A nanobody against the aklanonic acid methyl ester cyclase DnrD

The target is DnrD from Legionellaceae, possibly a single domain of it: MTNAIEKTVRRVFDEMWNQQNAALADELFSPKTSIHFSYDQAANLQDFKEALLQWYRAFPDLTHSIDDLFVSGDKVVTRWHGHGTHRNEFSGIPATGISVFYSGITIFRLDHNQQIAEAWVYSDLNDMITKMQQSQK

The starting nanobody is: EVQLVESGGGLVQPGGSLRLSCTASGMTFSKYEMGWYRQAPGNQRELAATISSKGDTNYADSVKGRFTISRDKNTVYLQMNSLKPEDTAVYYCHLKLYNFFVEDRDYWGQGTQVTVSS

Computed backbone of the complex, before any changes:
């Protein structure tokens, strides 16, 4: 259980994100997954996969790194950072060419199939958006 | 960059009709809500109508039954019937762009004047 659920989460970063493989989400996430990005906003699996494609297009060199990983029961907690170059439109902001850096913490809850049934994402991504907007001016 | 292009404003007599349209461009993968807000001189901008990407609508009480919002892909329409002098305002196209990872972003058109007068 512990090694298997840690492996699922490491593949989210190492493969899904870092190899730009959105289809892998079907293997790593429960079909009924709910991924929370704020108090009142959550993505289902299909919405999440569409968002991944937007990220890959906007930041073709995007990478995420796990800085810490903790396992407790059916939960995996990661502290992570990301970086990339803003090469295409993202959230309505045209390409700026700037380097972006951001960080966060994600809590993953895994099910008995070692798939992600639920996740909570906390990040400073709004600061990234502000820097991209300021770069336009 | 996101652009909203509005048309359809003008001068009309009380009881008349106008149809506003607004086309959005400059985003590739997004969930978004579109709508119309209005601002009369000396007043704050207020909601008139919204429509979600799934077609769910919402109307201000002051326009219910007289205004109809609809959409076709990236274009939103506001059919305004039984117009009253109180409907005189600048009408602004609005787009709320949802991104799960970051806060929602709001985009506004330049506004189109609607004047209801004899």

Numbering runs sequentially along each chain, not by an antibody scheme. All structures and binding outcomes here are computed, and none comes from an assay.

The site includes a hydrophobic patch formed by the target's Trp17, Phe37, Phe48, Ala51, Trp55 and Leu125, with Asp47, Gln54 and Asn126 around it, and a loop running from Glu89 to Pro94. The nanobody's CDR3 spans patch and loop, while CDR1 meets the helix carrying Asp47 to Arg57. Substitutions are always in the nanobody, and each design is compared with its parent sequence, the best so far.

We begin with Phe100Thr + Phe101Trp in CDR3. Phe100 rests against the target's Phe37, Ala43 and Asp47, and Phe101 fills the hydrophobic patch. The modeled complex suggests much looser binding, and no reliable pose emerges. Threonine may cover too little surface, or tryptophan may be too large; the pair cannot tell us which.

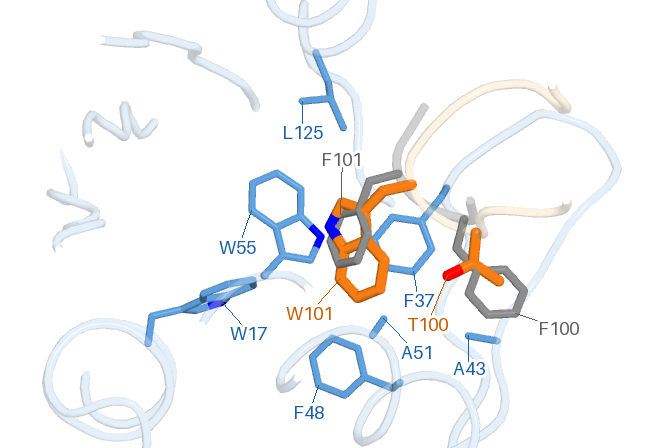
Phe100Thr + Phe101Trp by the target's Trp17, Phe37, Phe48 and Trp55, with old side chains gray, new ones orange and target residues blue. Here and below, any dashes link polar atoms that lie close in one sampled model; the text goes by what most predictions agree on, which may be fewer bonds.

Asn99Tyr replaces a small CDR3 residue lying against the target's Ser91. The prediction is a regression from the parent sequence. The nanobody cannot be placed with confidence, perhaps because a ring is hard to accommodate here.

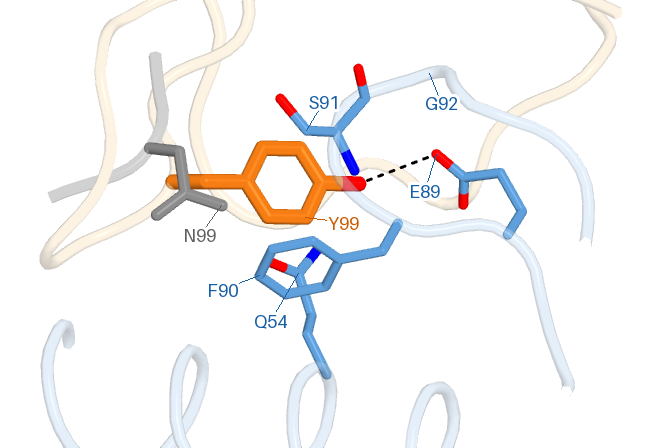
Asn99Tyr near the target's Gln54, Phe90 and Ser91.

Phe29Gln + Leu97Arg changes a CDR1 residue that touches the target's Gln54 and hydrogen-bonds to it through the backbone, and a CDR3 leucine that leans on Ser91. The computed interaction is greatly weakened, with no dependable pose. Both substitutions trade hydrophobic for polar side chains, but their effects cannot be separated.

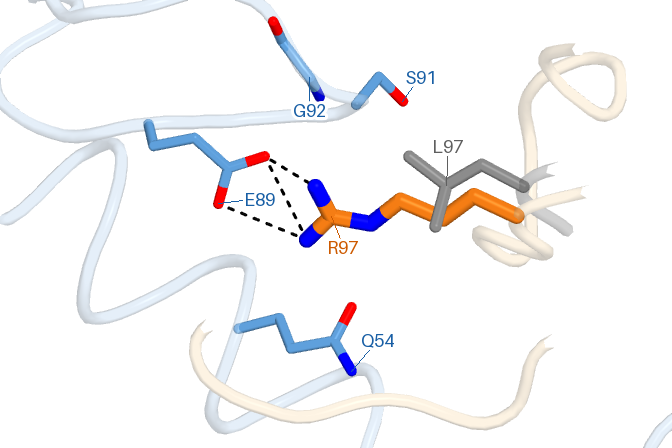
Leu97Arg beside the target's Glu89, Ser91 and Gly92.

Tyr107Met alters a CDR3 residue that hydrogen-bonds to the backbone of the target's Ser91. Modeling suggests that it loosens binding. The pose is uncertain, but methionine has no hydroxyl to offer that backbone, which may explain the loss.

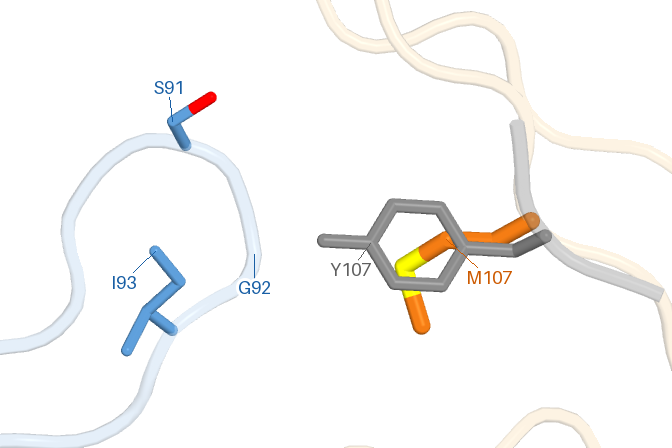
Tyr107Met beside the target's Ser91, Gly92 and Ile93.

Phe100Lys, on its own, replaces the ring that meets the target's Phe37, Ala43 and Asp47. This is a large predicted setback, and no convincing complex forms. Although Asp47 might seem to invite a lysine, the surface probably needs nonpolar cover more than a countercharge.

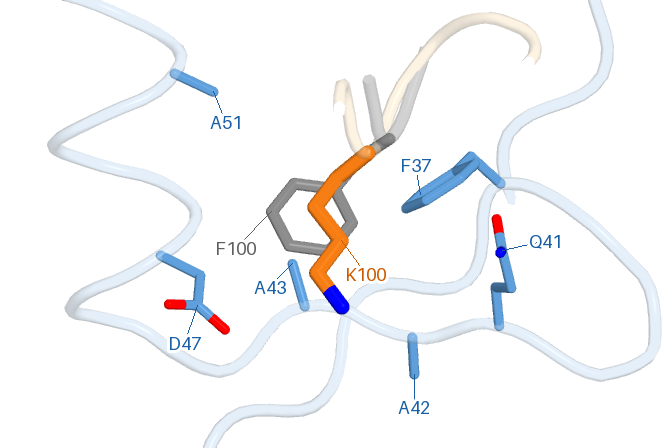
Phe100Lys near the target's Phe37, Ala43 and Asp47.

Arg105His shortens a CDR3 side chain that hydrogen-bonds to the target's Ser91 backbone and lies against Ser91 and Ile93. The modeled interaction is weakened. Histidine only grazes Ser91, Ile129 and Gln133, though the nanobody's Phe100 gains contact with Ala51. It probably lacks the reach to keep arginine's hydrogen bond.

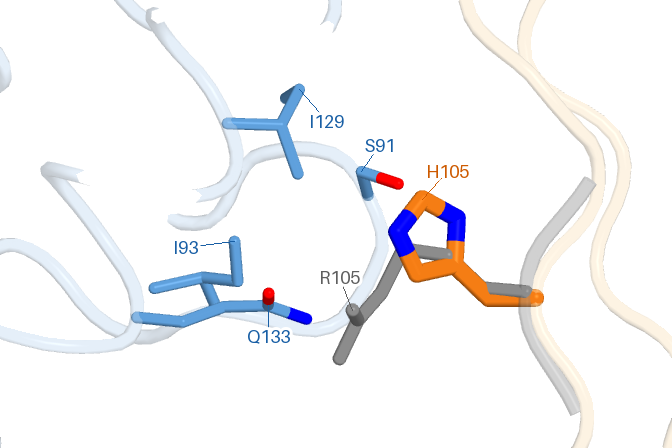
Arg105His among the target's Ser91, Ile93, Ile129 and Gln133.

Thr28Arg + Arg105Asn changes that arginine along with the CDR1 threonine that hydrogen-bonds to the target's Arg57 and Glu89. The model points to far looser binding and gives no trustworthy pose. Asparagine may be too short, and the new arginine may be repelled by Arg57; either could contribute.

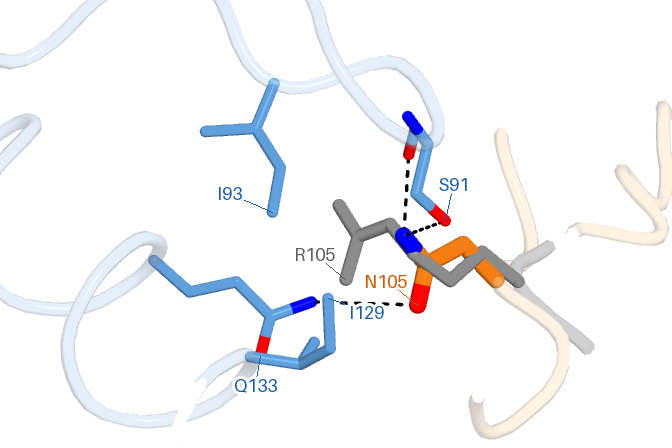
Arg105Asn near the target's Ser91, Ile93, Ile129 and Gln133.

Phe29Leu revisits the CDR1 contact with the target's Gln54. It is a predicted improvement and becomes the parent sequence. Leucine makes no steady contact with the target, so the contacts do not explain the gain, though the ring appears dispensable.

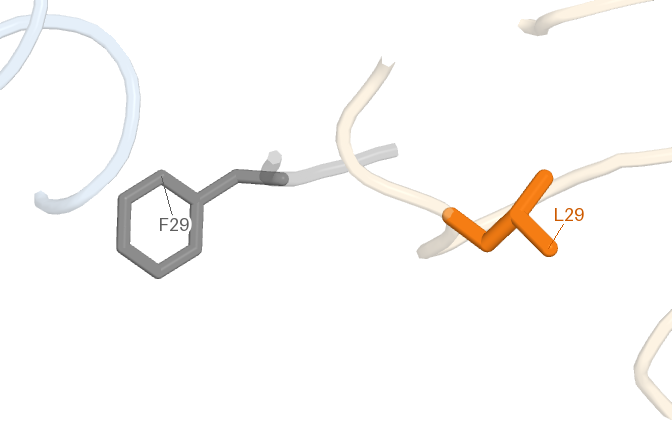
Phe29Leu, with the earlier nanobody superposed on the new pose and no target residue close enough to draw.

Arg105Asp reverses the charge of the residue bonded to the target's Ser91 backbone. The computed interaction is much weaker, and the pose is unresolved. A short carboxylate can neither donate arginine's hydrogen bond nor reach as far, which fits the histidine result.

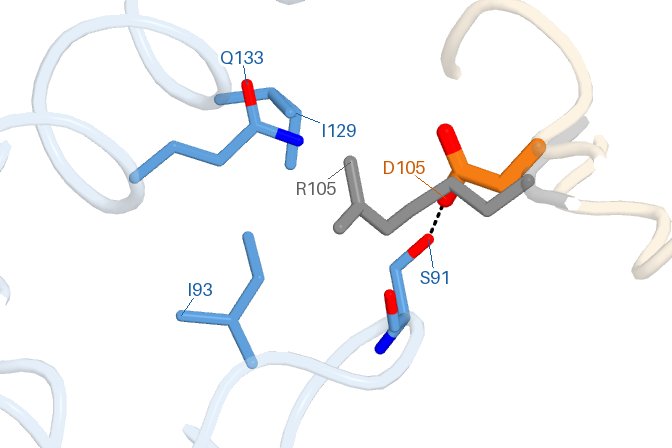
Arg105Asp by the target's Ser91, Ile93, Ile129 and Gln133.

Glu103Asp trims a CDR3 residue that touches the target's Asn126 and hydrogen-bonds to it through the backbone. The modeled complex suggests tighter binding, and the substitution is carried forward with Leu29. Aspartate keeps those contacts and adds a side-chain hydrogen bond to Asn126, probably because the shorter chain puts the carboxylate at a better distance.

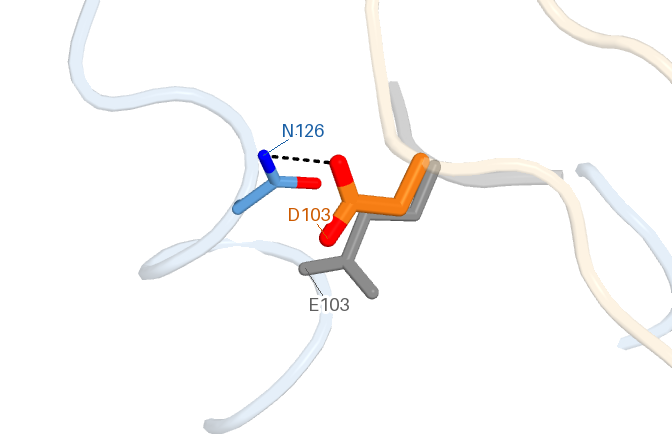
Glu103Asp beside the target's Asn126.

Tyr98Lys changes a CDR3 residue with no steady target contact. The prediction is a step back from the parent sequence. Lysine just brushes the target's Gln54. Elsewhere, the nanobody's Glu1 and Val2 gain hydrogen bonds to Gln133 and Gly92, but Thr28 loses its bonds to Glu89 and Arg105 leaves Ile93. The tyrosine may help hold the binding loops in position.

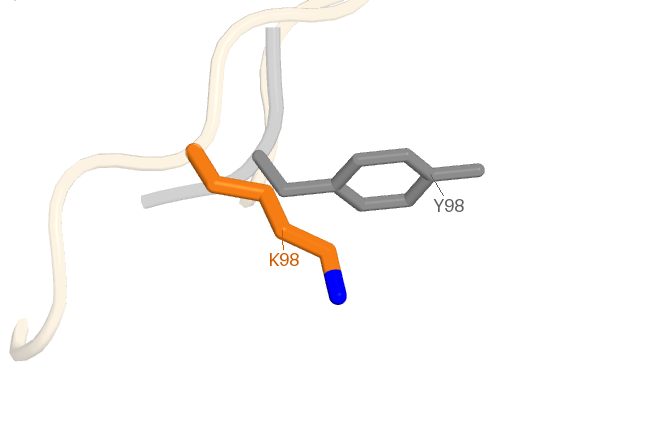
Tyr98Lys, with no target residue near enough to draw.

Asn99Phe replaces an asparagine that now only skims the target's Phe90 and Ser91. The modeled interaction is sharply weakened, with no credible pose. As with tyrosine, the ring may crowd this spot or disturb the shape of CDR3.

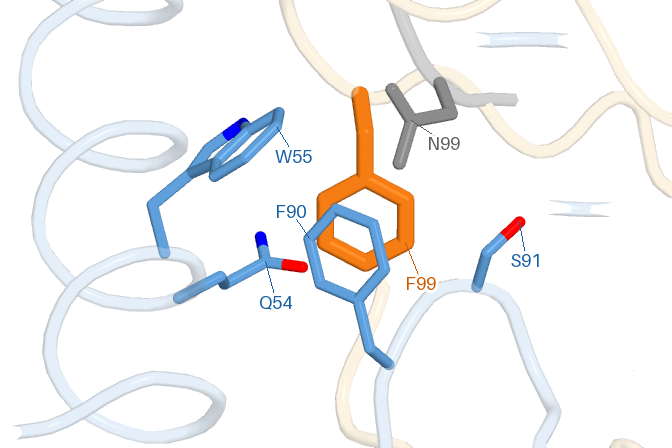
Asn99Phe near the target's Gln54, Trp55, Phe90 and Ser91.

Leu29Ser + Phe100Ile changes the leucine that has no steady target contact and the ring on the target's Phe37, Ala43 and Asp47. The model suggests tighter binding, and both substitutions enter the parent sequence. Ser29 only grazes Gln54, while Ile100 keeps Phe37 and Ala43 and exchanges Asp47 for Phe48 and Ala51. The nanobody's Lys31 also gains a salt bridge to Glu50, Arg105 a hydrogen bond to Gln133, and Thr28 packing against Arg57. A branched hydrocarbon plausibly suits the patch better than threonine or lysine, but neither substitution can be credited alone.

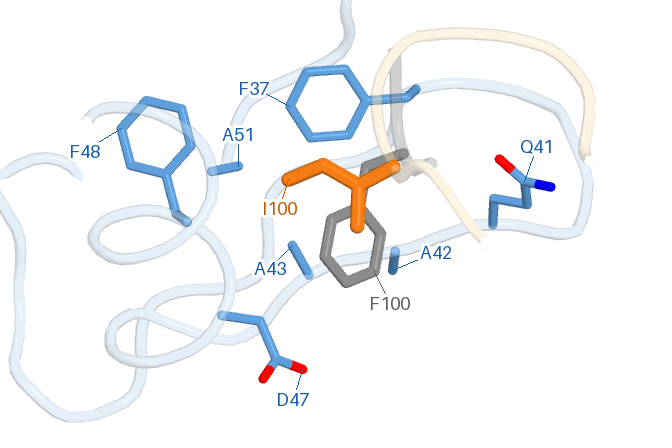
Phe100Ile among the target's Phe37, Ala43, Asp47, Phe48 and Ala51.

Val102Thr + Asp103Gln alters the CDR3 valine on the target's Leu125 and Ile129 and the aspartate bonded to Asn126. This is a large computed regression. Threonine keeps valine's contacts, but glutamine loses the side-chain hydrogen bond. The nanobody's Lys31 gives up its Glu50 salt bridge while packing against Asp47, and Asn99 gains a hydrogen bond to Ser91. The lost bonds and a hydroxyl set against hydrophobic residues could all contribute.

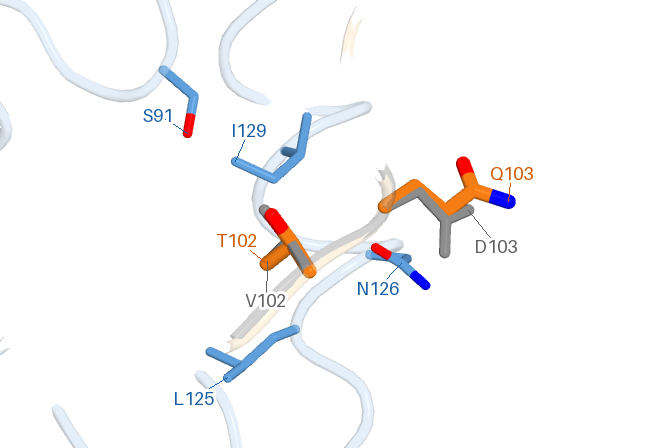
Val102Thr + Asp103Gln beside the target's Leu125, Asn126 and Ile129.

Asn99Leu puts an aliphatic side chain where asparagine lightly touches the target's Phe90 and Ser91. The predicted interaction is greatly weakened. Leucine makes only glancing contact with Phe37 and Ser91. The nanobody's Ile100 picks up Asp47, and Phe101 picks up Ile35 and Val121, but Thr28 loses Arg57 and Val2 loses Gly92. Together with the aromatic variants, this suggests that a larger, more hydrophobic residue here unsettles the fit.

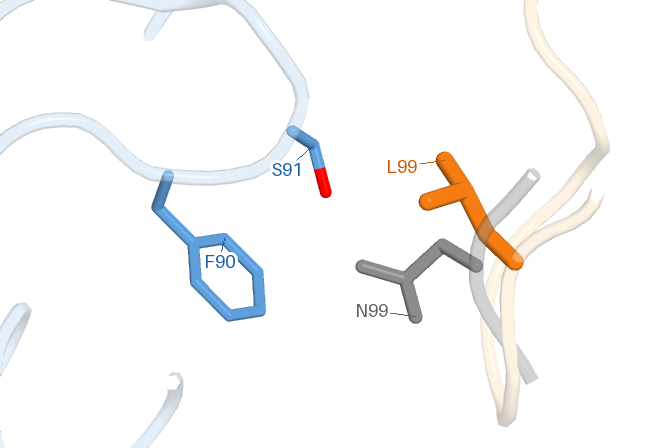
Asn99Leu beside the target's Phe90 and Ser91.

The best design overall is Phe29Ser + Phe100Ile + Glu103Asp. It is predicted to bind far better than the starting nanobody, with moderate confidence in the interface. Its sequence is: EVQLVESGGGLVQPGGSLRLSCTASGMTSSKYEMGWYRQAPGNQRELAATISSKGDTNYADSVKGRFTISRDKNTVYLQMNSLKPEDTAVYYCHLKLYNIFVDDRDYWGQGTQVTVSS

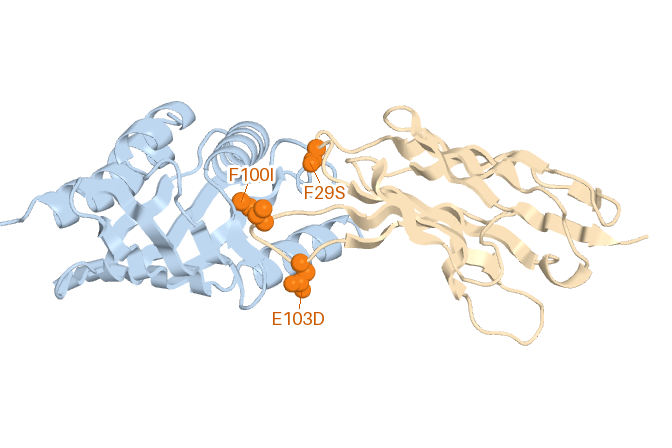
The whole final complex, with the target pale blue, the nanobody pale orange and side chains that differ from the start as orange spheres.

The predictions favor a hydrophobic CDR3 tip for this target: Ile100 against Phe37, Ala43, Phe48 and Ala51, Phe101 in the aromatic patch, and Val102 on Leu125 and Ile129. Beside it, they favor a short aspartate at 103 for Asn126, and the long hydrogen-bond donors Arg105 and Tyr107 for the Ser91 backbone. In CDR1, Thr28 bonds to the target's Arg57 and Glu89, and Lys31 pairs with Asp47 and Glu50, while position 29 needs no ring.

The models also favor keeping the nanobody's Tyr98 and Asn99, despite their scant contact with the target. They argue against bulky hydrophobic residues at 99, lysine at 98 or 100, shorter or acidic residues at 105, and methionine at 107. Polar replacements in the hydrophobic tip are suspect too, although the threonines appeared only alongside other substitutions.